Fitting a minibinder to a tetratricopeptide repeat protein

How does a small protein grip a helical surface where alanines, valines and aromatic rings lie among amides and charged groups? It has to cover the nonpolar atoms while leaving the polar ones either a partner or access to water. The surface here belongs to a tetratricopeptide repeat family protein from a Gammaproteobacteria bacterium.

Target sequence: MFIRNPLKQFSLVMALVVPCFPLHADVADGAKAIQKGQFEEAFSKWRPLAEKGESAVQAAIGVMYHAGQGVSQDYKKAFEWYRRAAENGNAASQANLGVMYAKGVGVEENLVQAYVWFDLAAMKGDAGYGRSRDRLAKLLNSEQLTQAKRVSREYAVKYVAPFRRADP

Starting minibinder, 69 residues: ELFEIGKEVLKQAGKRPSKRSRFQIAVMYVLLESLPSDSPEMRKLKDELFNRYYFGDDDDDDFDFFDDD

Predicted starting complex, target first:
Amino acid sequence: MFIRNPLKQFSLVMALVVPCFPLHADVADGAKAIQKGQFEEAFSKWRPLAEKGESAVQAAIGVMYHAGQGVSQDYKKAFEWYRRAAENGNAASQANLGVMYAKGVGVEENLVQAYVWFDLAAMKGDAGYGRSRDRLAKLLNSEQLTQAKRVSREYAVKYVAPFRRADP
Amino acid sequence: ELFEIGKEVLKQAGKRPSKRSRFQIAVMYVLLESLPSDSPEMRKLKDELFNRYYFGDDDDDDFDFFDDD
Repeated sequence: MFIRNPLKQFSLVMALVVPCFPLHADVADGAKAIQKGQFEEAFSKWRPLAEKGESAVQAAIGVMYHAGQGVSQDYKKAFEWYRRAAENGNAASQANLGVMYAKGVGVEENLVQAYVWFDLAAMKGDAGYGRSRDRLAKLLNSEQLTQAKRVSREYAVKYVAPFRRADP
Repeated sequence: ELFEIGKEVLKQAGKRPSKRSRFQIAVMYVLLESLPSDSPEMRKLKDELFNRYYFGDDDDDDFDFFDDD
């Protein structure tokens, strides 16, 4: 009895799943609001996407808390959003974590962690991240630098390798 | 969409971006950085946003876009 098409019904349900369509529209709508200076609207549109784990949006929310635009400035919340995005492979957020650790903003100062997060960011190839890592290296003693390089290799397995882009 | 919006943000910012424009540039950069750079136009946009994001204050700390304010 194949006439009722139960397989066709299951296939139709799978074919009707369009999970990417609304997510892309909401990202662009928030970005348009940013461009127009409508920062509270951008935050409202982006908050649900950030909660779902969209790393680029998590990074953007982090920037909003860091700057105090669209929300009241809050360095601890900026750190937490950057951390989520960085752990999801976002290189700009990894660099921003590096800055926050280096300056002790939103988190206790930790130059080893600052080095580590800039080193992860530099693995995506932007020369500016590597320069900041190298400046931090000058502030570390040899034991701290050895530790930082070991931790960086460990973190790269977790926070860089799984999220590498298919770009040439 | 994001590509065109990023271009408009750079156009609005001019050569010496305000603190508000630097915020807008930073947001667009973090959004676009995670997207594939499948075209030369996208790579050029990302590079220009990166340069404005990191070199806007003439400091050796290239990532300090919110420093000391």

The binder meets the target with three helices and an aspartate-rich tail. All structures and outcomes here come from computation, and none from experiment. Each variant is made from the running best and compared with it.

The first variant, D64G, outperforms the starting design in silico and becomes the running best. The tail aspartate forms a salt bridge with target K103, whereas glycine has no steady partner. Binder F50 gains a contact with target G128, so a more flexible tail may let other residues settle.

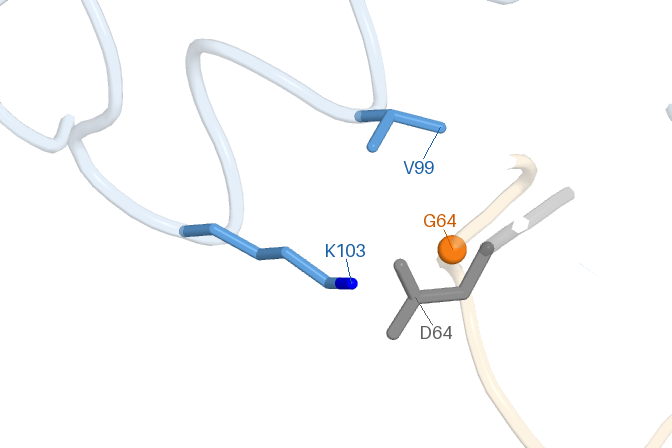
D64G near target V99 and K103, with the old side chain gray, the new residue orange and the target's residues blue. Dashes in these pictures mark polar contacts in a single prediction; the discussion ignores those that don't recur across predictions.

M28H, L35S and D61Y together underperform in silico. In helix 2, histidine loses most of methionine's contact with target A31. Position 35 stays unengaged, and Y61 only grazes target R135. Binder E33 also trades target A91 and A92 for hydrogen bonds to S55 and N90. The lost packing may outweigh the new bonds.

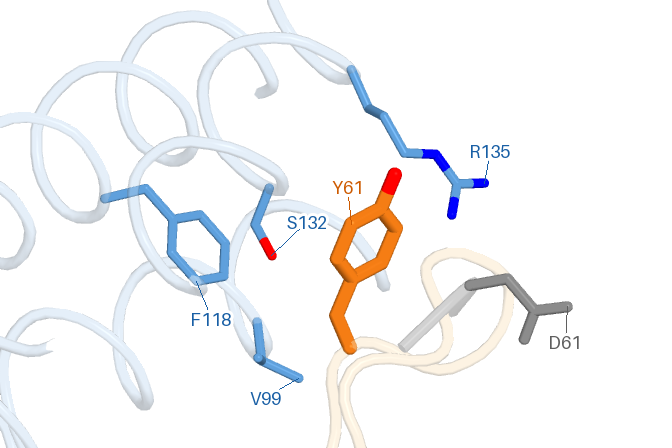
D61Y with target V99, F118, S132 and R135, the old binder overlaid on the new pose.

With R20E, A26L, D61F and D68H, the design is more likely to bind, by the model, and all four changes carry forward. In helix 2, leucine rests against target V63, which alanine hardly reaches. Position 20 keeps its contact with target F39, and neither tail position has a steady partner. Better nonpolar coverage is a plausible cause, though A26L is not tested alone.

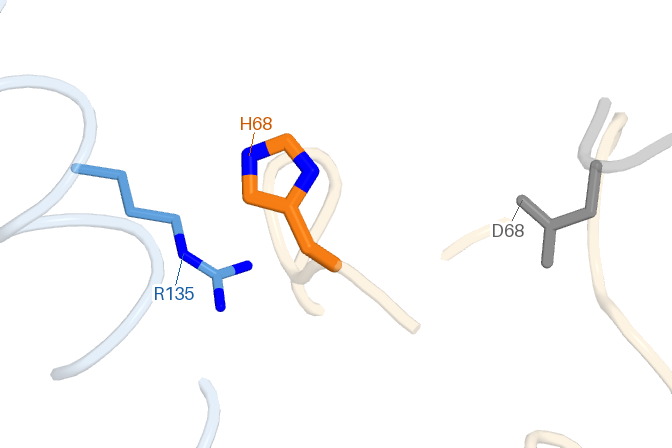
D68H with target R135, the old binder overlaid on the new pose.

The combination of V30F, E33H and F63T underperforms in silico. Binder V30 fits among target A59, A60, V63 and A92; phenylalanine leaves A60 and extends to Y82, S93 and N96. Binder H33 keeps target A92, while position 63 loses a marginal contact. The ring may be too large for a spot lined with alanines.

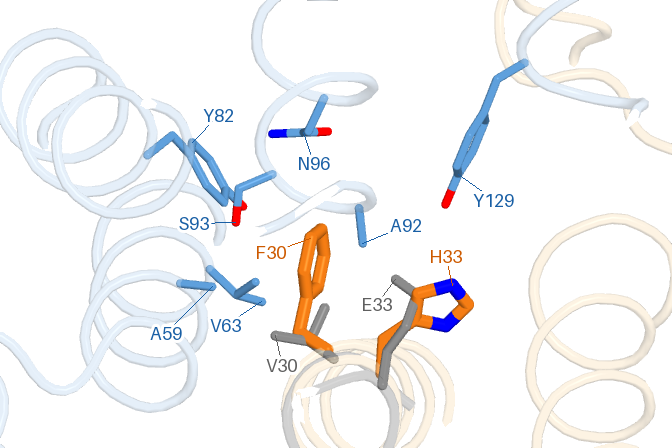
V30F and E33H among target A59, V63, Y82, A92 and N96.

F63Y, D67F and H68S leave the design about as likely to bind, by the model, and are not kept. These tail positions have little or no hold on the target before the changes and no steady hold afterward.

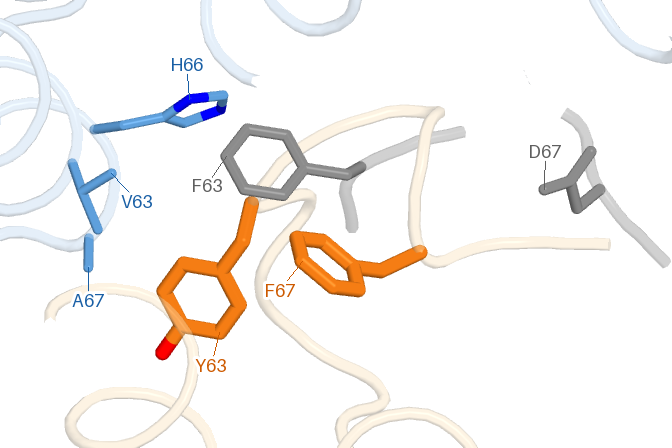
F63Y and D67F with target V63, H66 and A67, the old binder overlaid on the new pose.

L26P underperforms by a wide margin in silico. Proline nearly loses target V63, and farther away binder Q12 loses its hydrogen bonds to target Q35 and binder E20 leaves target F39. Proline lacks the amide hydrogen that a helix uses, so distortion of helix 2 could explain these distant effects.

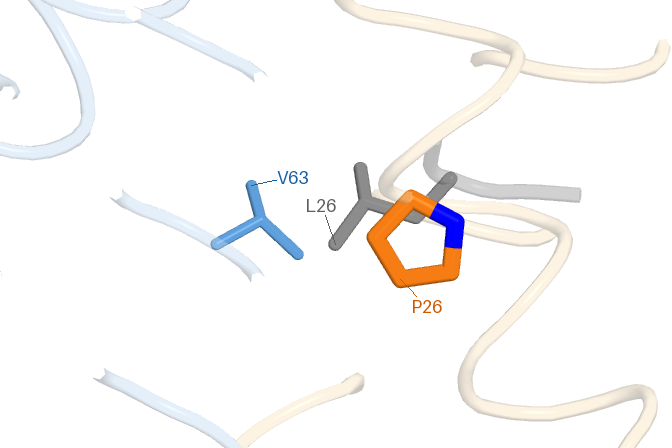
L26P beside target V63.

F50M performs on a par with the running best in silico and is set aside. The phenylalanine in helix 3 lies against target D126, while methionine finds no lasting contact. That ring contact apparently contributes little.

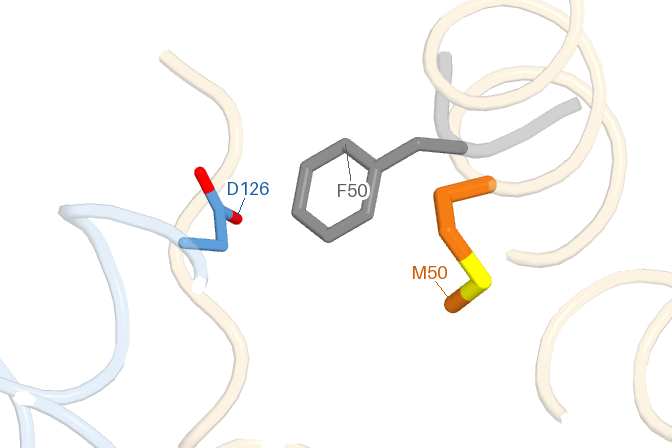
F50M near target D126.

F23K, Q24A and F61M make binding far less likely, by the model. In helix 2, F23 spans target I34, F39, V63, M64, A67 and Q69, of which lysine retains only Q69. Alanine cannot make the hydrogen bonds from binder Q24 to the backbone of target I34 and Q35. Binder M61 merely brushes target K103. The two helix changes probably do the damage, in unknown proportions.

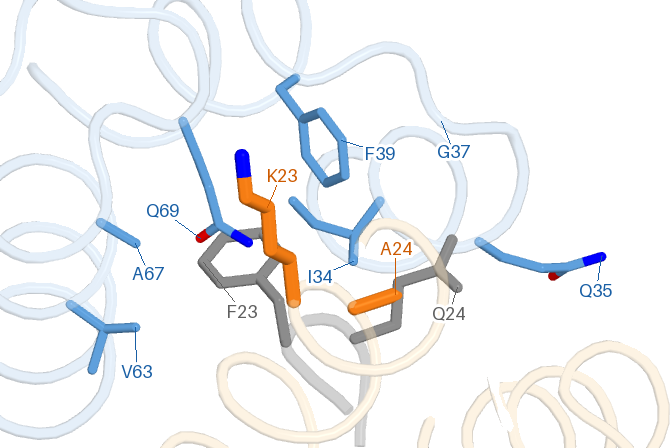
F23K and Q24A among target I34, Q35, F39, V63 and Q69.

F65W makes no appreciable difference in silico and is not retained. The tail phenylalanine only skims target V99 and S132, and the larger tryptophan finds no steady partner.

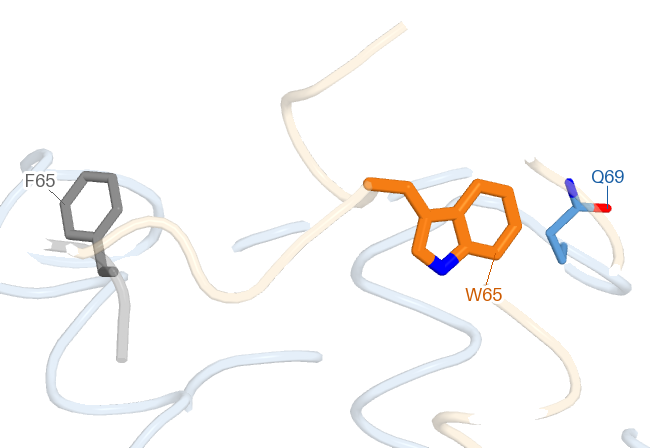
F65W with target Q69, the old binder overlaid on the new pose.

A variant with L26M, L31D, F63M and F65M is far less likely to bind, by the model. It cannot be placed reliably on the target, so its contacts are unknown. In the running best, L31 lies against target W46 and A56. Burying a carboxylate there would strip it of water without compensation, which makes L31D the leading suspect.

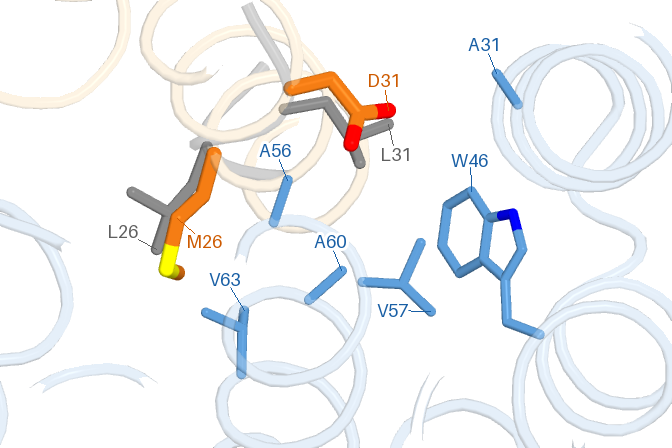
L31D and L26M, overlaid on the earlier pose, with target W46, A56, A60 and V63.

F23L alone underperforms in silico. Leucine keeps target F39, A67 and Q69 but loses I34, V63 and M64. Since both side chains are hydrophobic, this patch seems to reward the breadth of the aromatic ring.

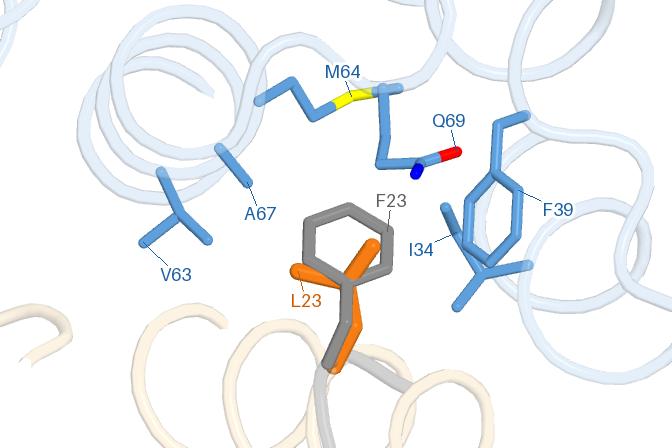
F23L among target I34, F39, V63, M64, A67 and Q69.

With L2Y, E8H, F61H and G64S, binding is less likely, by the model. In helix 1, tyrosine keeps leucine's contact with target A28, adds V27 and A31, and hydrogen-bonds to the target backbone at H24 and A28. Position 8 still meets target Q35, and the changed tail positions remain marginal. The contacts do not explain the decline.

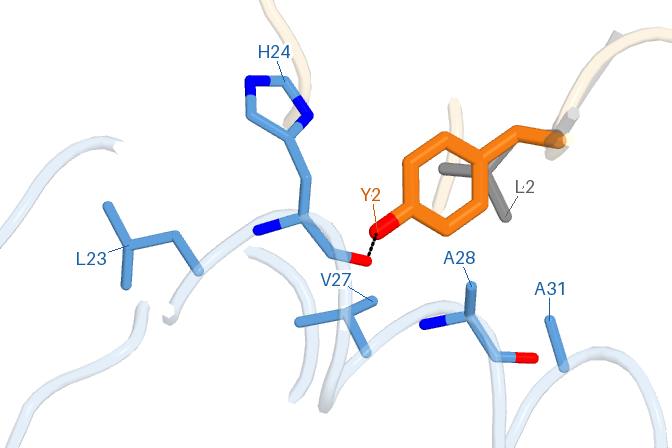
L2Y beside target L23, H24, V27, A28 and A31.

Y29F, V30I, F63H and D67E come out roughly level in silico, so the running best stands. Isoleucine keeps target A59 and V63 but gives up A60 and A92, and the other positions make at most glancing contacts. In this company, position 30 appears to tolerate a little extra bulk.

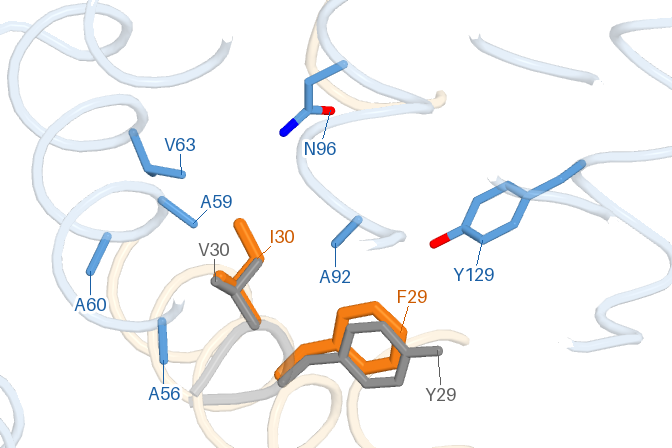
V30I and Y29F with target A59, A60, V63, A92 and Y129.

F61W is about as likely to bind as the running best, by the model, and is not adopted. Tryptophan reaches target F118 and S132, where phenylalanine has no steady contact. The cost of ordering a flexible tail may cancel the added packing.

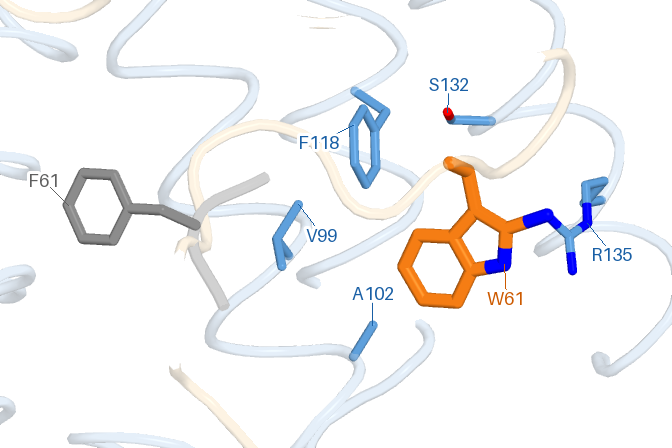
F61W with target F118, S132 and R135, the old binder overlaid on the new pose.

Together, L2A, L26F and V27G underperform severely in silico, and no trustworthy bound arrangement emerges. Before the changes, binder V27 sits against target I34, W46 and V63. Glycine would leave a gap and loosen helix 2, although a shorter side chain by target A28 or a bulkier one by V63 may also contribute.

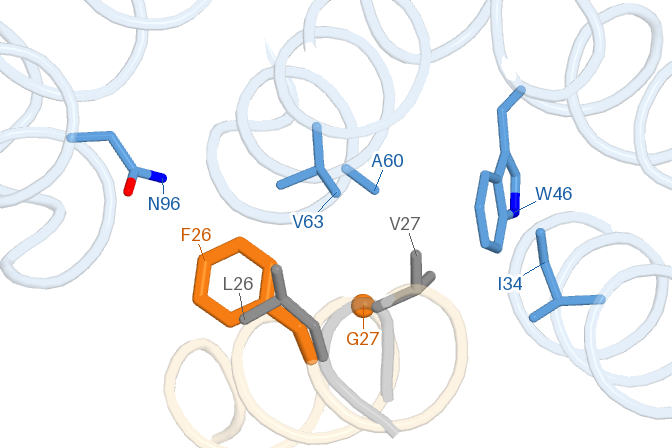
L26F and V27G, overlaid on the earlier pose, with target I34, W46 and V63.

V9T, Q24M, M28Q and F61T leave the design much less likely to bind, by the model. Methionine at 24 preserves packing with target I34 and F39 but loses the hydrogen bonds to the target backbone. Binder T9 scarcely reaches target Q35, and binder Q12 loses its bonds to that residue. Binder Q28 gains a bond to the backbone of target A31, and position 61 stays free. The weakened network around Q35 is a likely cause.

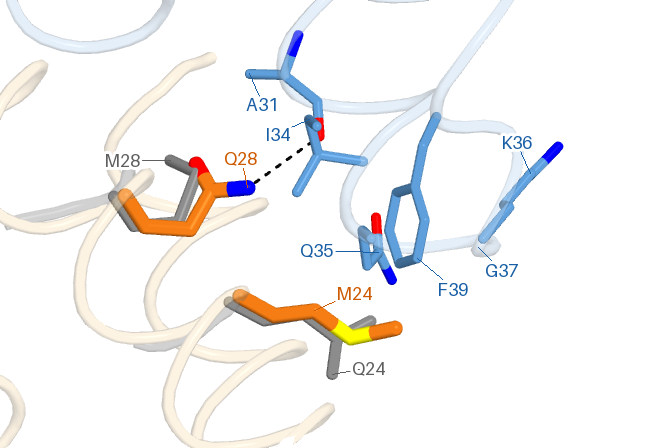
Q24M and M28Q with target A31, I34, Q35 and F39.

F50L roughly ties the running best in silico and is dropped. Like methionine, leucine gives up the contact with target D126, again suggesting that the ring is dispensable.

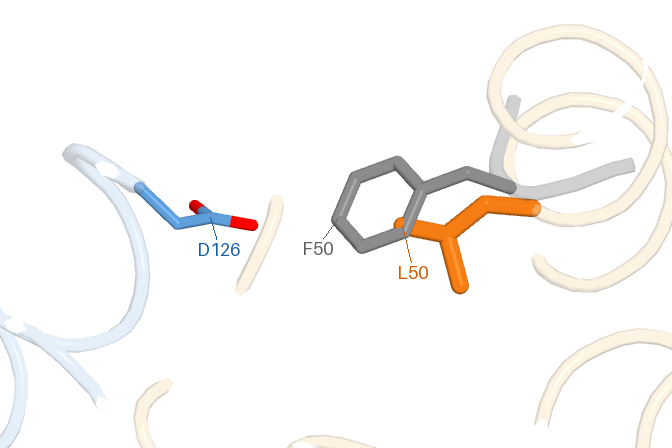
F50L near target D126.

The variant carrying E1D, D60S and D67A outperforms in silico and becomes the running best. The shorter D1 loses a salt bridge with target K32 and most of its contact with A28, while positions 60 and 67 remain unengaged. Binder Y29 gains a hydrogen bond to target D126. That bond or the tail's reduced charge might help, but the changed residues' own contacts offer no explanation.

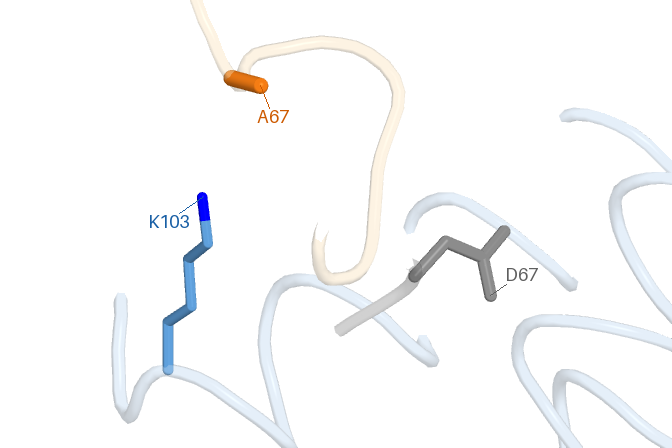
D67A with target K103, the old binder overlaid on the new pose.

E33D, S34A and D58G leave the likelihood of binding essentially unchanged, by the model, and are not kept. In helix 2, position 33 exchanges packing against target A91 for a salt bridge and hydrogen bond with K124, but stays near the like charge of D126. Binder A34 keeps target A56 and loses serine's bond to N90, and position 58 has no steady contact either way. Gains and losses may balance.

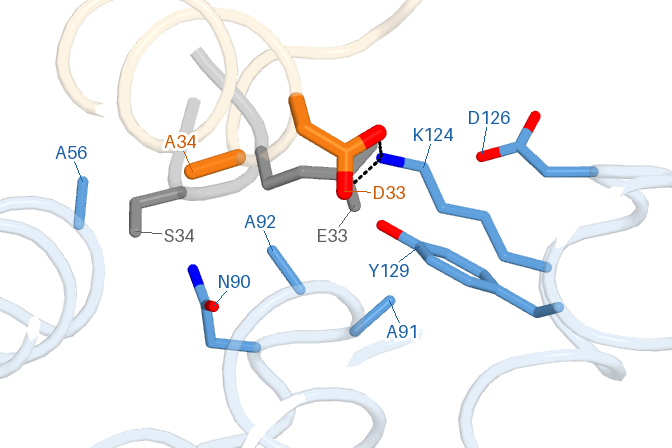
E33D and S34A with target A56, N90, A91, K124 and D126.

The overall best design carries E1D, R20E, A26L, D60S, D61F, D64G, D67A and D68H. It far outperforms the start in silico, and its interface is predicted with confidence.

Final sequence: DLFEIGKEVLKQAGKRPSKESRFQILVMYVLLESLPSDSPEMRKLKDELFNRYYFGDDDSFDFGFFAHD

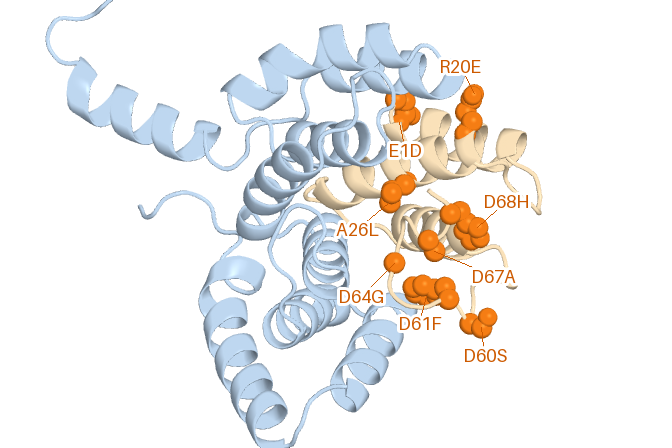
The final complex, with the target pale blue, the binder pale orange and side chains that differ from the start as orange spheres.

The predictions favor a binder whose helix 2 lays a nonpolar face across target I34, F39, W46, A60 and V63. On that helix they favor an aromatic ring at 23 and, on the weaker evidence of combined changes, leucines at 26 and 31, valine at 27 and a compact branched side chain at 30. Binder glutamines at 12 and 24 supply hydrogen bonds around target Q35. Position 50 accepts other hydrophobic residues, and the tail tolerates many changes. Every improvement removes tail aspartate, though not every such removal comes with a gain.

For predicted binding, avoid proline within helix 2 and a smaller side chain at 23. The combined changes also argue against glycine at 27, charge at 23 or 31, a large ring at 30, and a side chain at 24 that cannot donate hydrogen bonds.